The target is a polymorphic outer membrane protein repeat-containing protein from Orenia.

Target sequence: MKVAVTASNNTDLNVKIDPKFGRAPYFTIIDFDNDKVSFIDNSAKGATGGAGIQAAQTIVDQGVEGLITGNVGPKAFNVLSKANIKVYSAKEETIKEVLSKYKNNDLKEVAAPTNNGHAGM

Starting minibinder sequence: SKYDEAMPIYRKGILNIDVNKDEKAFKKAKKEFEKKAKKLSKEDAEKLLKKIEDNYQGNDGADEFKEILKKVIKNN

This is the structural model for those sequences.
């Protein structure tokens, strides 16, 4: 079981998450089955366009079942959803804090991209 | 580089105390880090210290590593 977190720094788990998924400088990958933490760069952070989609493809390639971040755009969310990756929303907290909440089922799952779909169509 | 050798040791030390609650492994990593940090240039030690301090939210274990770097900076 693996989860990804968008991170503002790649030094350890006591750094804040980064709220912008596509432009976050780092991803921190936690493998709970092996007690392993990996730190990877988000090469999409500097993209001239499509950063969210590129970042989502990077996350898919990590084989994670969940992503903890602040905000995810509609196109990136569609990529993650098609790969069966659950997205969880968190605010200005450390990676350590959000992982604790994730393990306790205390994070709110993002069920859809932020569009105005409540019109019933 | 000497910077790239030191950072993984810092991470190992912090993860051992924060994730595994393993004080013995933390102390071992701290000793290993000190040996590597003594080989850092002043500039690389300052770069590493700044990197650790960016978006840092407090950790007693991290403070011990930062003090090692501050000594390297002072002695260079």
């Amino acid at each position: 079981m693996k989860v990804a977190v968008t991170a503002s720094n790649n030094t350890d788990l006591n750094v804040k998450i980064d709220p912008k998924f596509g432009r976050a400088p780092y991803f921190t990958i936690i493998d709970f089955d092996n007690d392993k933490v990996s730190f990877i760069d988000n090469s999409a952070k500097g993209a001239t366009g499509g950063a969210g989609i590129q970042a989502a493809q990077t996350i898919v390639d990590q084989g994670v079942e969940g992503l903890i971040t602040g905000n995810v755009g509609p196109k990136a969310f569609n990529v993650l959803s098609k790969a069966n990756i659950k997205v969880y929303s968190a605010k200005e907290e450390t990676i350590k804090e959000v992982l604790s909440k994730y393990k306790n089922n205390d994070l709110k799952e993002v069920a859809a991209p932020t569009n105005n779909g409540h019109a019933g169509m | 580089s000497k910077y790239d050798e030191a950072m993984p040791i810092y991470r190992k030390g912090i993860l051992n105390i924060d994730v595994n609650k393993d004080e013995k492994a933390f102390k071992k990593a701290k000793k290993e880090f000190e040996k590597k940090a003594k080989k850092l240039s002043k500039e690389d030690a300052e770069k590493l210290l700044k990197k650790i301090e960016d978006n840092y939210q407090g950790n007693d274990g991290a403070d011990e590593f930062k003090e090692i770097l501050k000594k390297v900076i002072k002695n260079n």

All structures and binding changes here are computed predictions, not lab measurements.

## Arg11Ile, Asp18Val and Glu53Asp

The binder's Arg11 touches target Asn10 and Phe39, its Asp18 bonds to target Asn14 and Lys96, and its Glu53 has no steady partner. Is this variant predicted to bind less well than its parent, the best design so far? No, about as well, so the starting design stays.

The binder shifts, laying Ile11 against target Asp12, Leu13, Val37 and Phe39, and Val18 against target Lys96. New hydrophobic contact may offset the lost polar bonds.

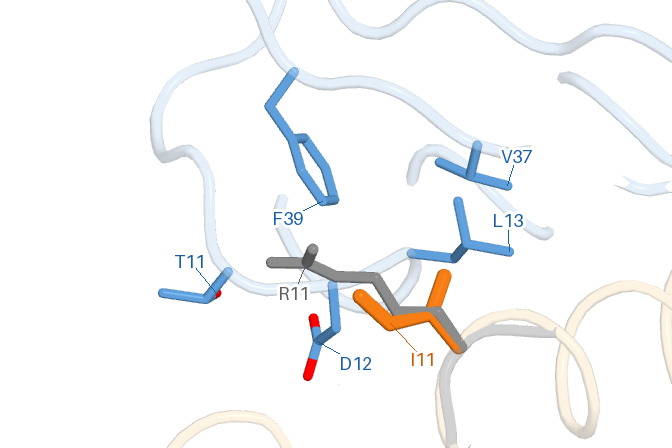
Arg11Ile near target Leu13, Val37 and Phe39, with the old side chain gray, the new one orange and target residues blue. In every panel, a dashed line is a polar contact in that particular model; a bond that most other predictions lack is treated as absent in the text.

## Tyr10Lys, Arg11Met and Asp54Gln

Binder Tyr10 rests on target Thr11 and hydrogen-bonds to target Asp12, while binder Arg11 and Asp54 bond to target Asn10 and Asn9. Would I regret ordering this one? Probably: predicted binding is far worse.

The variant cannot be placed reliably on the target, and any of the three mutations could be responsible.

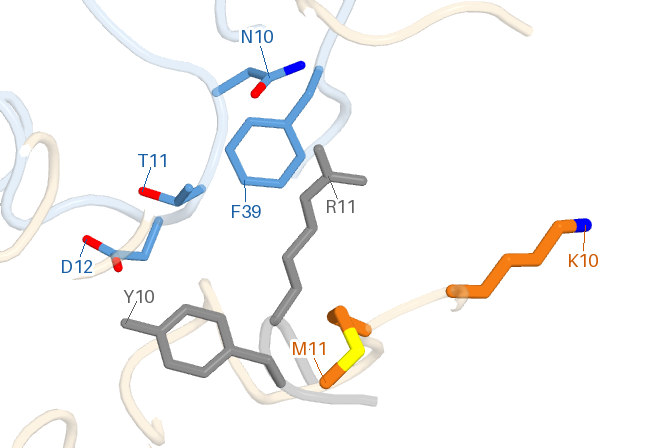
Arg11Met and Tyr10Lys overlaid on the parent's pose, near target Asn10, Asp12 and Phe39.

## Tyr10Ile, Arg11Ile and Gly61Asp

Binder Tyr10 and Arg11 hold the target's Asn10 to Asp12 stretch, whereas binder Gly61 makes no lasting contact. True or false: this variant is predicted to outperform the parent. False, it falls far short.

No dependable pose emerges. Arg11Ile is tolerated in the first variant, so suspicion leans toward losing the tyrosine.

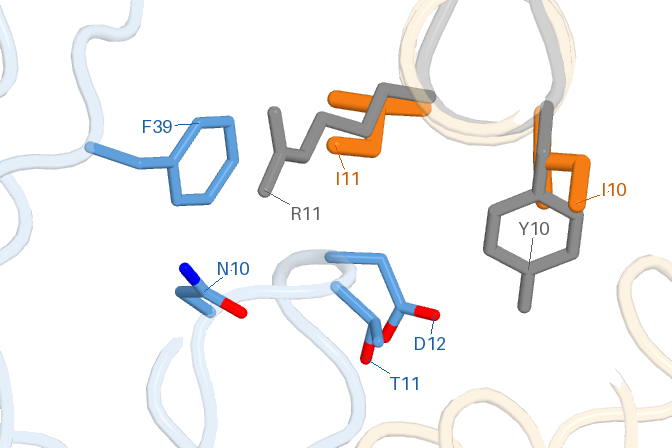
Arg11Ile and Tyr10Ile overlaid on the parent's pose, near target Thr11, Asp12 and Phe39.

## Ile14Ser, Lys51Thr and Asn55Trp

Binder Ile14 touches target Asp12, Lys51 hydrogen-bonds to target Asn9, Asn10 and Tyr26, and Asn55 bonds to target Ser8. Should we expect weaker binding? Yes, much weaker.

The binder's placement becomes uncertain. With three contact residues changed together, the blame cannot be assigned.

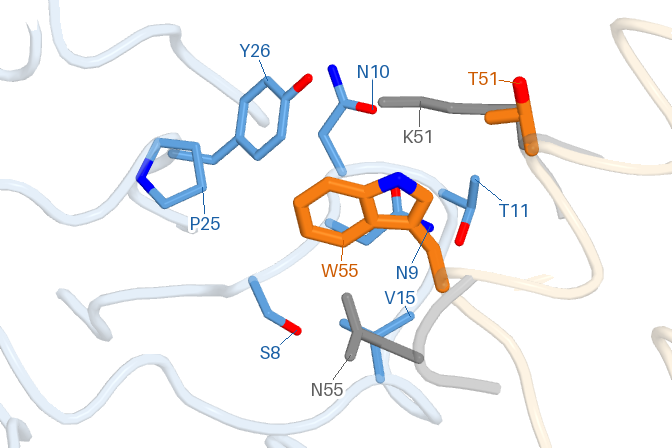
Asn55Trp and Lys51Thr overlaid on the parent's pose, near target Ser8, Asn9, Asn10 and Tyr26.

## Tyr10His

Only the binder tyrosine lying against target Thr11 and Asp12 changes here. Is this an order I'd regret? Probably, since modelled binding drops sharply.

There is no trustworthy pose to inspect, but histidine's smaller, more polar ring may be unable to cover this target loop as tyrosine does.

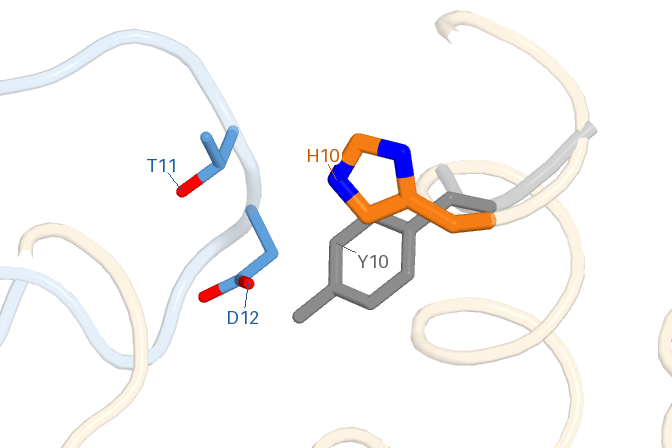
Tyr10His overlaid on the parent's pose, beside target Thr11 and Asp12.

## Lys51Phe

Binder Lys51, on the third helix, reaches target Asn9, Asn10, Thr11 and Tyr26. True or false: phenylalanine improves predicted binding. False, it makes it worse.

The docking is unclear. A phenyl ring cannot donate hydrogen bonds, which plausibly makes it a poor match for this polar patch.

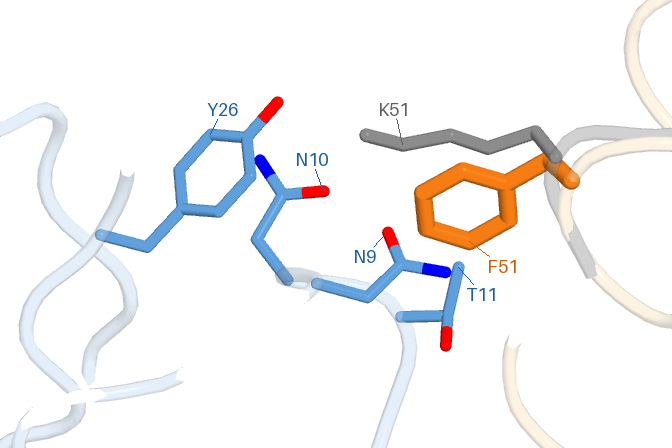
Lys51Phe overlaid on the parent's pose, near target Asn9, Asn10, Thr11 and Tyr26.

## Asn55Gly

This mutation removes the binder loop side chain that hydrogen-bonds to target Ser8. Would the variant bind less well? No, it is predicted to bind far better, and it becomes the parent.

Gly55 only grazes target Asn14, but the binder shifts. Its Arg11 gains a hydrogen bond to the backbone of target Thr11 and contacts with target Asp12 and Val37, while binder Met7, Ile14 and Asp18 give up some contact. A more flexible loop may let this binder settle into a better position.

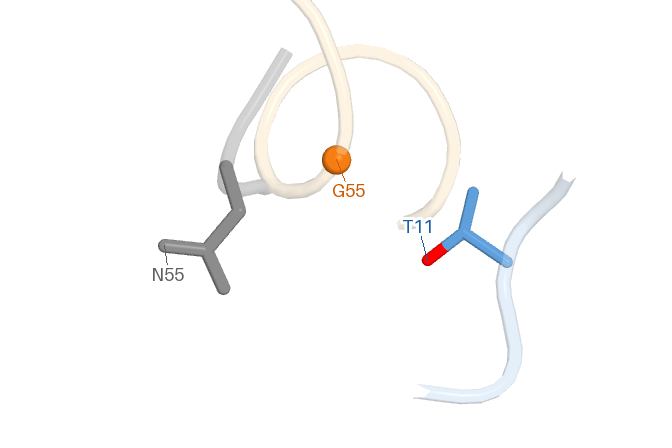
Asn55Gly near target Thr11, with the earlier binder overlaid on the variant's pose.

## Asp18Leu, Gly55Asn and Asp60Glu

In the new parent, Asp18 and Asp60 both form salt bridges with target Lys96, and Gly55 brushes target Asn14. Would I be sorry to order this trio? Probably, as computed binding is much poorer.

No clear pose is found. Altering both partners of the target's lysine at once may be too disruptive.

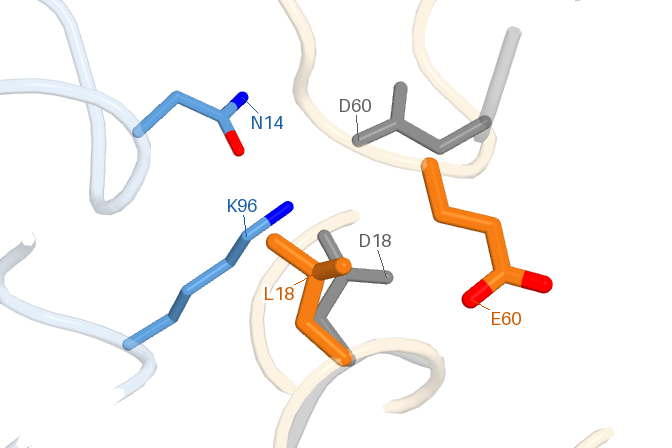
Asp18Leu and Asp60Glu overlaid on the parent's pose, near target Asn14 and Lys96.

## Met7His, Lys12Glu and Gly55Asn

Binder Met7 and Gly55 skim target Thr11 and Asn14, and binder Lys12 leans on target Asp35. True or false: these mutations should beat the parent. False, predicted binding is far weaker.

The pose is unresolved. Glutamate could repel target Asp35, though that effect is not isolated here.

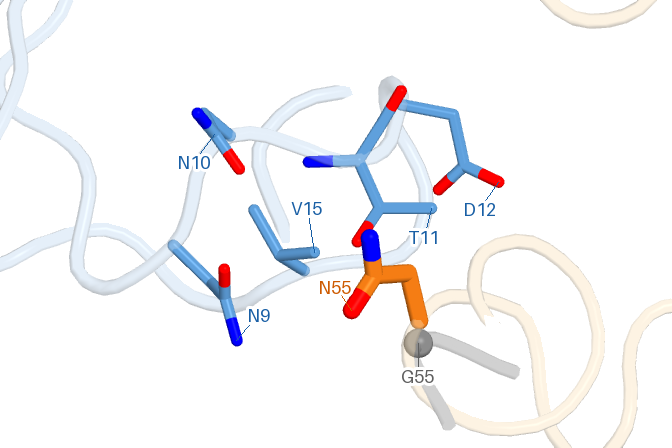
Gly55Asn overlaid on the parent's pose, near target Asn9, Thr11, Asp12 and Val15.

## Arg11Leu, Leu15Ile and Asp60Ile

Binder Arg11 bonds to the target's loop backbone, Leu15 nestles among target Leu13, Ile30, Asp35 and Val37, and Asp60 pairs with target Lys96. Is binding expected to suffer? Yes, badly.

The new contacts are uncertain, but these hydrocarbon side chains can replace neither the hydrogen bonds nor the salt bridge, which may contribute.

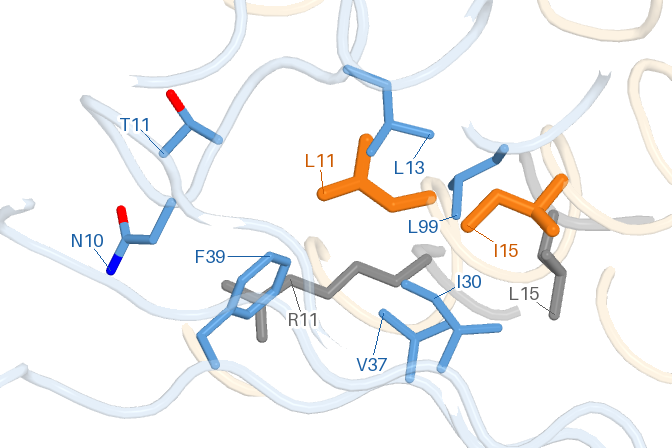
Arg11Leu and Leu15Ile with target Leu13, Ile30, Val37 and Phe39.

## Tyr10His, Leu15Met and Gly55Val

Binder Tyr10 bonds to target Asp12, Leu15 sits in the target's hydrophobic patch, and Gly55 lies by target Asn14. Would ordering this bring regret? Probably: the predicted loss of binding is large.

The binder finds no convincing position. Tyr10His is damaging alone in the starting design and may be enough to explain this.

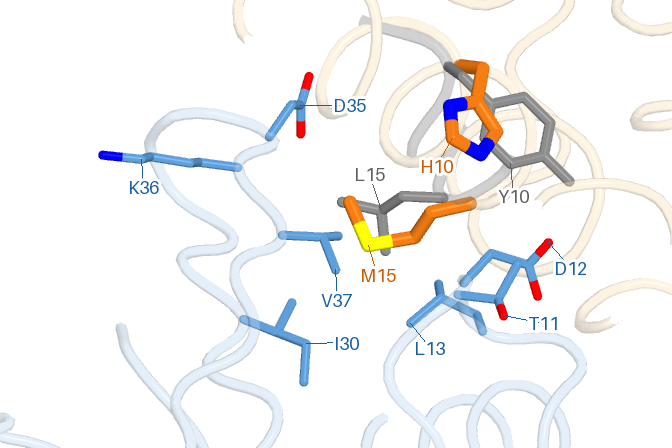
Leu15Met and Tyr10His overlaid on the parent's pose, near target Asp12, Leu13, Ile30 and Val37.

## Asp18Leu

Binder Asp18 lies against target Lys96 and pairs with its charge. True or false: leucine gives better modelled binding. False, it is far worse.

No reliable pose results. The salt bridge may matter in this parent, but the first variant loses it and ties, so its value seems to depend on context.

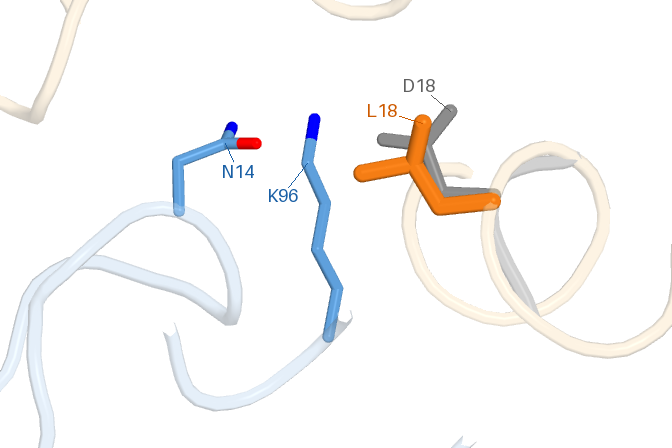
Asp18Leu overlaid on the parent's pose, beside target Asn14 and Lys96.

## Met7Gln, Leu15Glu and Ala62Leu

Binder Met7 and Ala62 just reach target Thr11 and Asn14, while binder Leu15 tucks against target Leu13, Ile30, Asp35 and Val37. Is this variant predicted to bind less well? Yes, by a wide margin.

Its placement is doubtful. A negative charge among greasy side chains, next to an aspartate, is a likely liability, though the other mutations may share the blame.

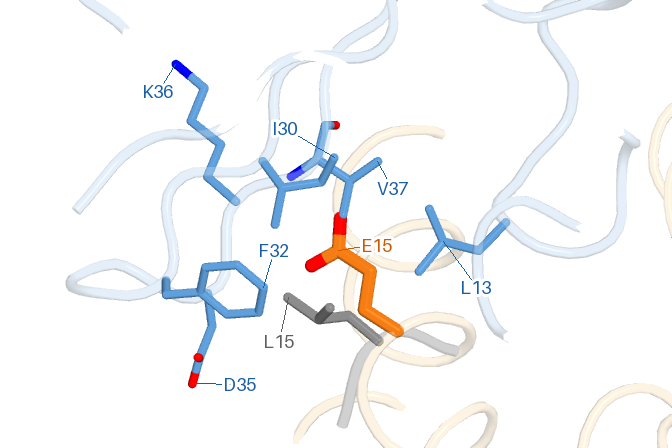
Leu15Glu overlaid on the parent's pose, near target Leu13, Ile30, Asp35 and Val37.

## Asn16Asp

Binder Asn16 makes only glancing contact with target Asp35. Could I regret ordering this swap? Probably, because predicted binding falls steeply.

The model offers no firm pose. Since aspartate has nearly the shape of asparagine, repulsion from target Asp35 is a reasonable explanation.

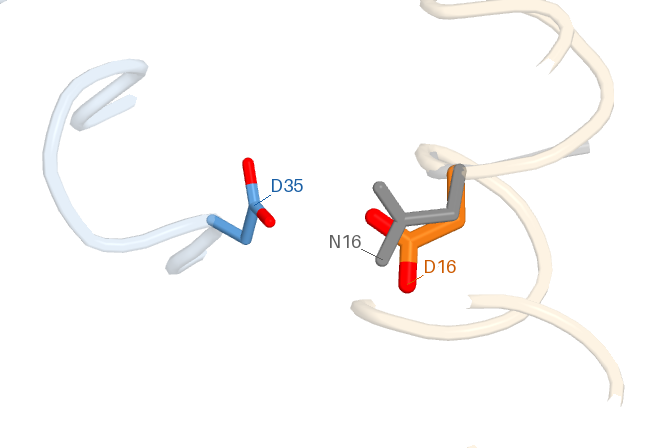
Asn16Asp overlaid on the parent's pose, beside target Asp35.

## Asp60Glu

Binder Asp60 forms a salt bridge with target Lys96, and this mutation lengthens it by one carbon. True or false: the variant is expected to outbind the parent. False, it trails far behind.

Glu60 has no consistent target partner. Binder Asn59 picks up target Asn14, but binder Arg11 loses target Asp12. The bridge apparently depends on length as well as charge.

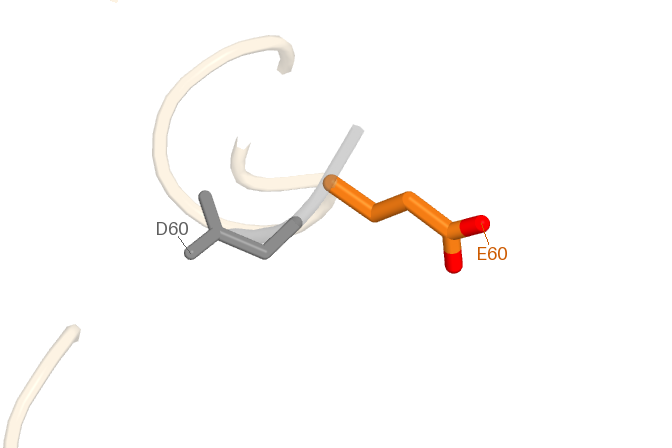
Asp60Glu, with the parent overlaid on the variant's pose.

## Asp18Leu, Ala25Lys and Gly55Asn

Binder Asp18 pairs with target Lys96, Ala25 on the second helix has no regular contact, and Gly55 skims target Asn14. Would this combination bind less well? No, predicted binding is far better, and this becomes the parent.

Leu18 rests against target Lys96, Lys25 forms a salt bridge with target Asp35, and Asn55 now meets target Asn14 and Val15. Binder Gln57 also gains target Lys16, and the backbone of binder Asp60 bonds to target Asn14.

Asp18Leu fares badly alone, so its company matters. The new salt bridge may anchor the binder enough for leucine to use the target lysine's hydrocarbon stem, but no variant tests Ala25Lys by itself.

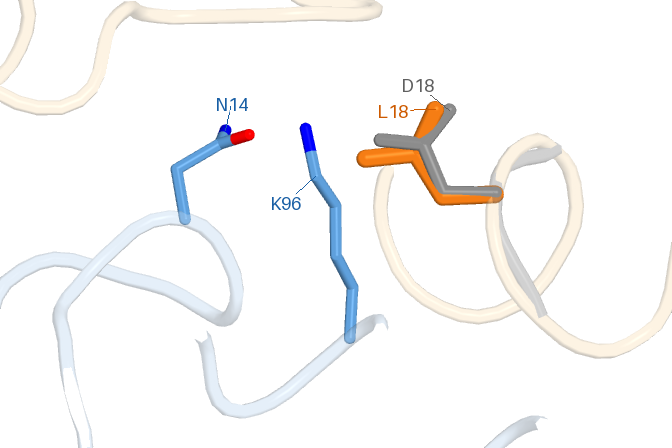
Asp18Leu with target Asn14 and Lys96.

## Arg11Trp

Binder Arg11 hydrogen-bonds to the backbone of target Asn10 and Thr11 and lies across target Asp12, Val37 and Phe39. Is tryptophan a purchase I'd regret? Probably: computed binding is far worse.

Trp11 covers target Thr11, Asp12, Leu13, Val37 and Phe39, but the backbone bonds vanish. Binder Tyr10 also loses target Asp12, and binder Leu15 loses target Leu13. Despite some gains elsewhere, the bulky ring seems to dislodge its neighbors.

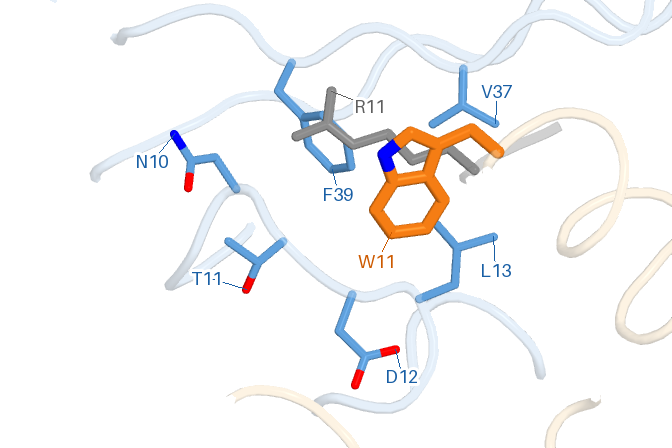
Arg11Trp with target Asn10, Thr11, Asp12, Leu13, Val37 and Phe39.

## Leu18Lys

Binder Leu18 rests on target Lys96. True or false: lysine here is predicted to outperform the parent. False, it does much worse.

Lys18 still touches target Lys96, putting two positive side chains together. Repulsion may explain why, despite some new contacts, binder Lys51, Asn55 and Gln57 each lose an interaction.

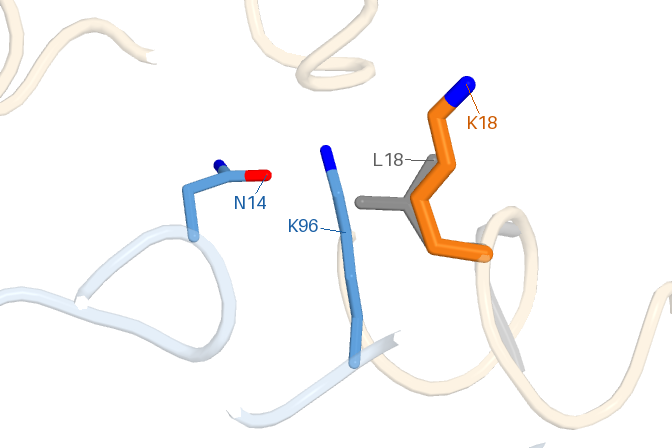
Leu18Lys with target Asn14 and Lys96.

## What this target wants

The best design is the Asp18Leu, Ala25Lys and Gly55Asn variant, predicted to bind far better than the start, with a confidently modelled interface. Because position 55 returns to asparagine, only Asp18Leu and Ala25Lys distinguish it from the starting sequence.

Final sequence: SKYDEAMPIYRKGILNILVNKDEKKFKKAKKEFEKKAKKLSKEDAEKLLKKIEDNYQGNDGADEFKEILKKVIKNN

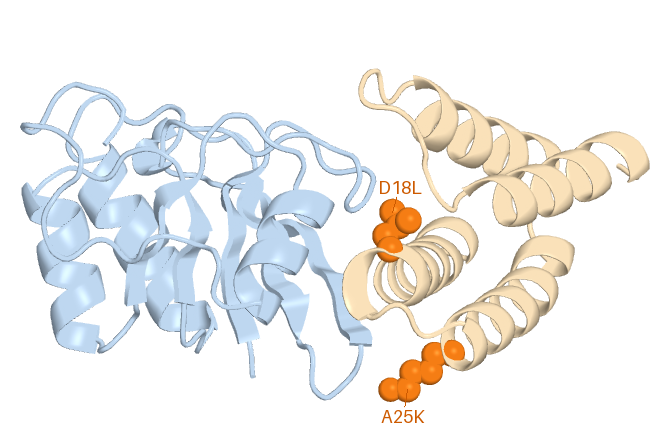
The final complex, with the target pale blue, the binder pale orange, and binder Leu18 and Lys25 as orange spheres.

The predictions favor a first helix that combines hydrogen bonding with hydrophobic contact: Tyr10 against target Asp12, Arg11 spanning the target's loop backbone and its Val37 and Phe39, and Leu15 among target Leu13, Ile30 and Val37. The case for Leu15 is less direct, since it is never mutated alone.

Around that core, they favor binder Lys51 bonding to target Asn9 and Asn10, and the short acid Asp60 pairing with target Lys96. Binder Leu18 on target Lys96 and binder Lys25 opposite target Asp35 are best taken together. Position 55 depends on context, favoring glycine in the starting design but accepting asparagine alongside that pair.

They argue against acids near target Asp35, a lysine facing target Lys96, bulky rings at binder positions 11 and 51, and giving up the binder's Tyr10.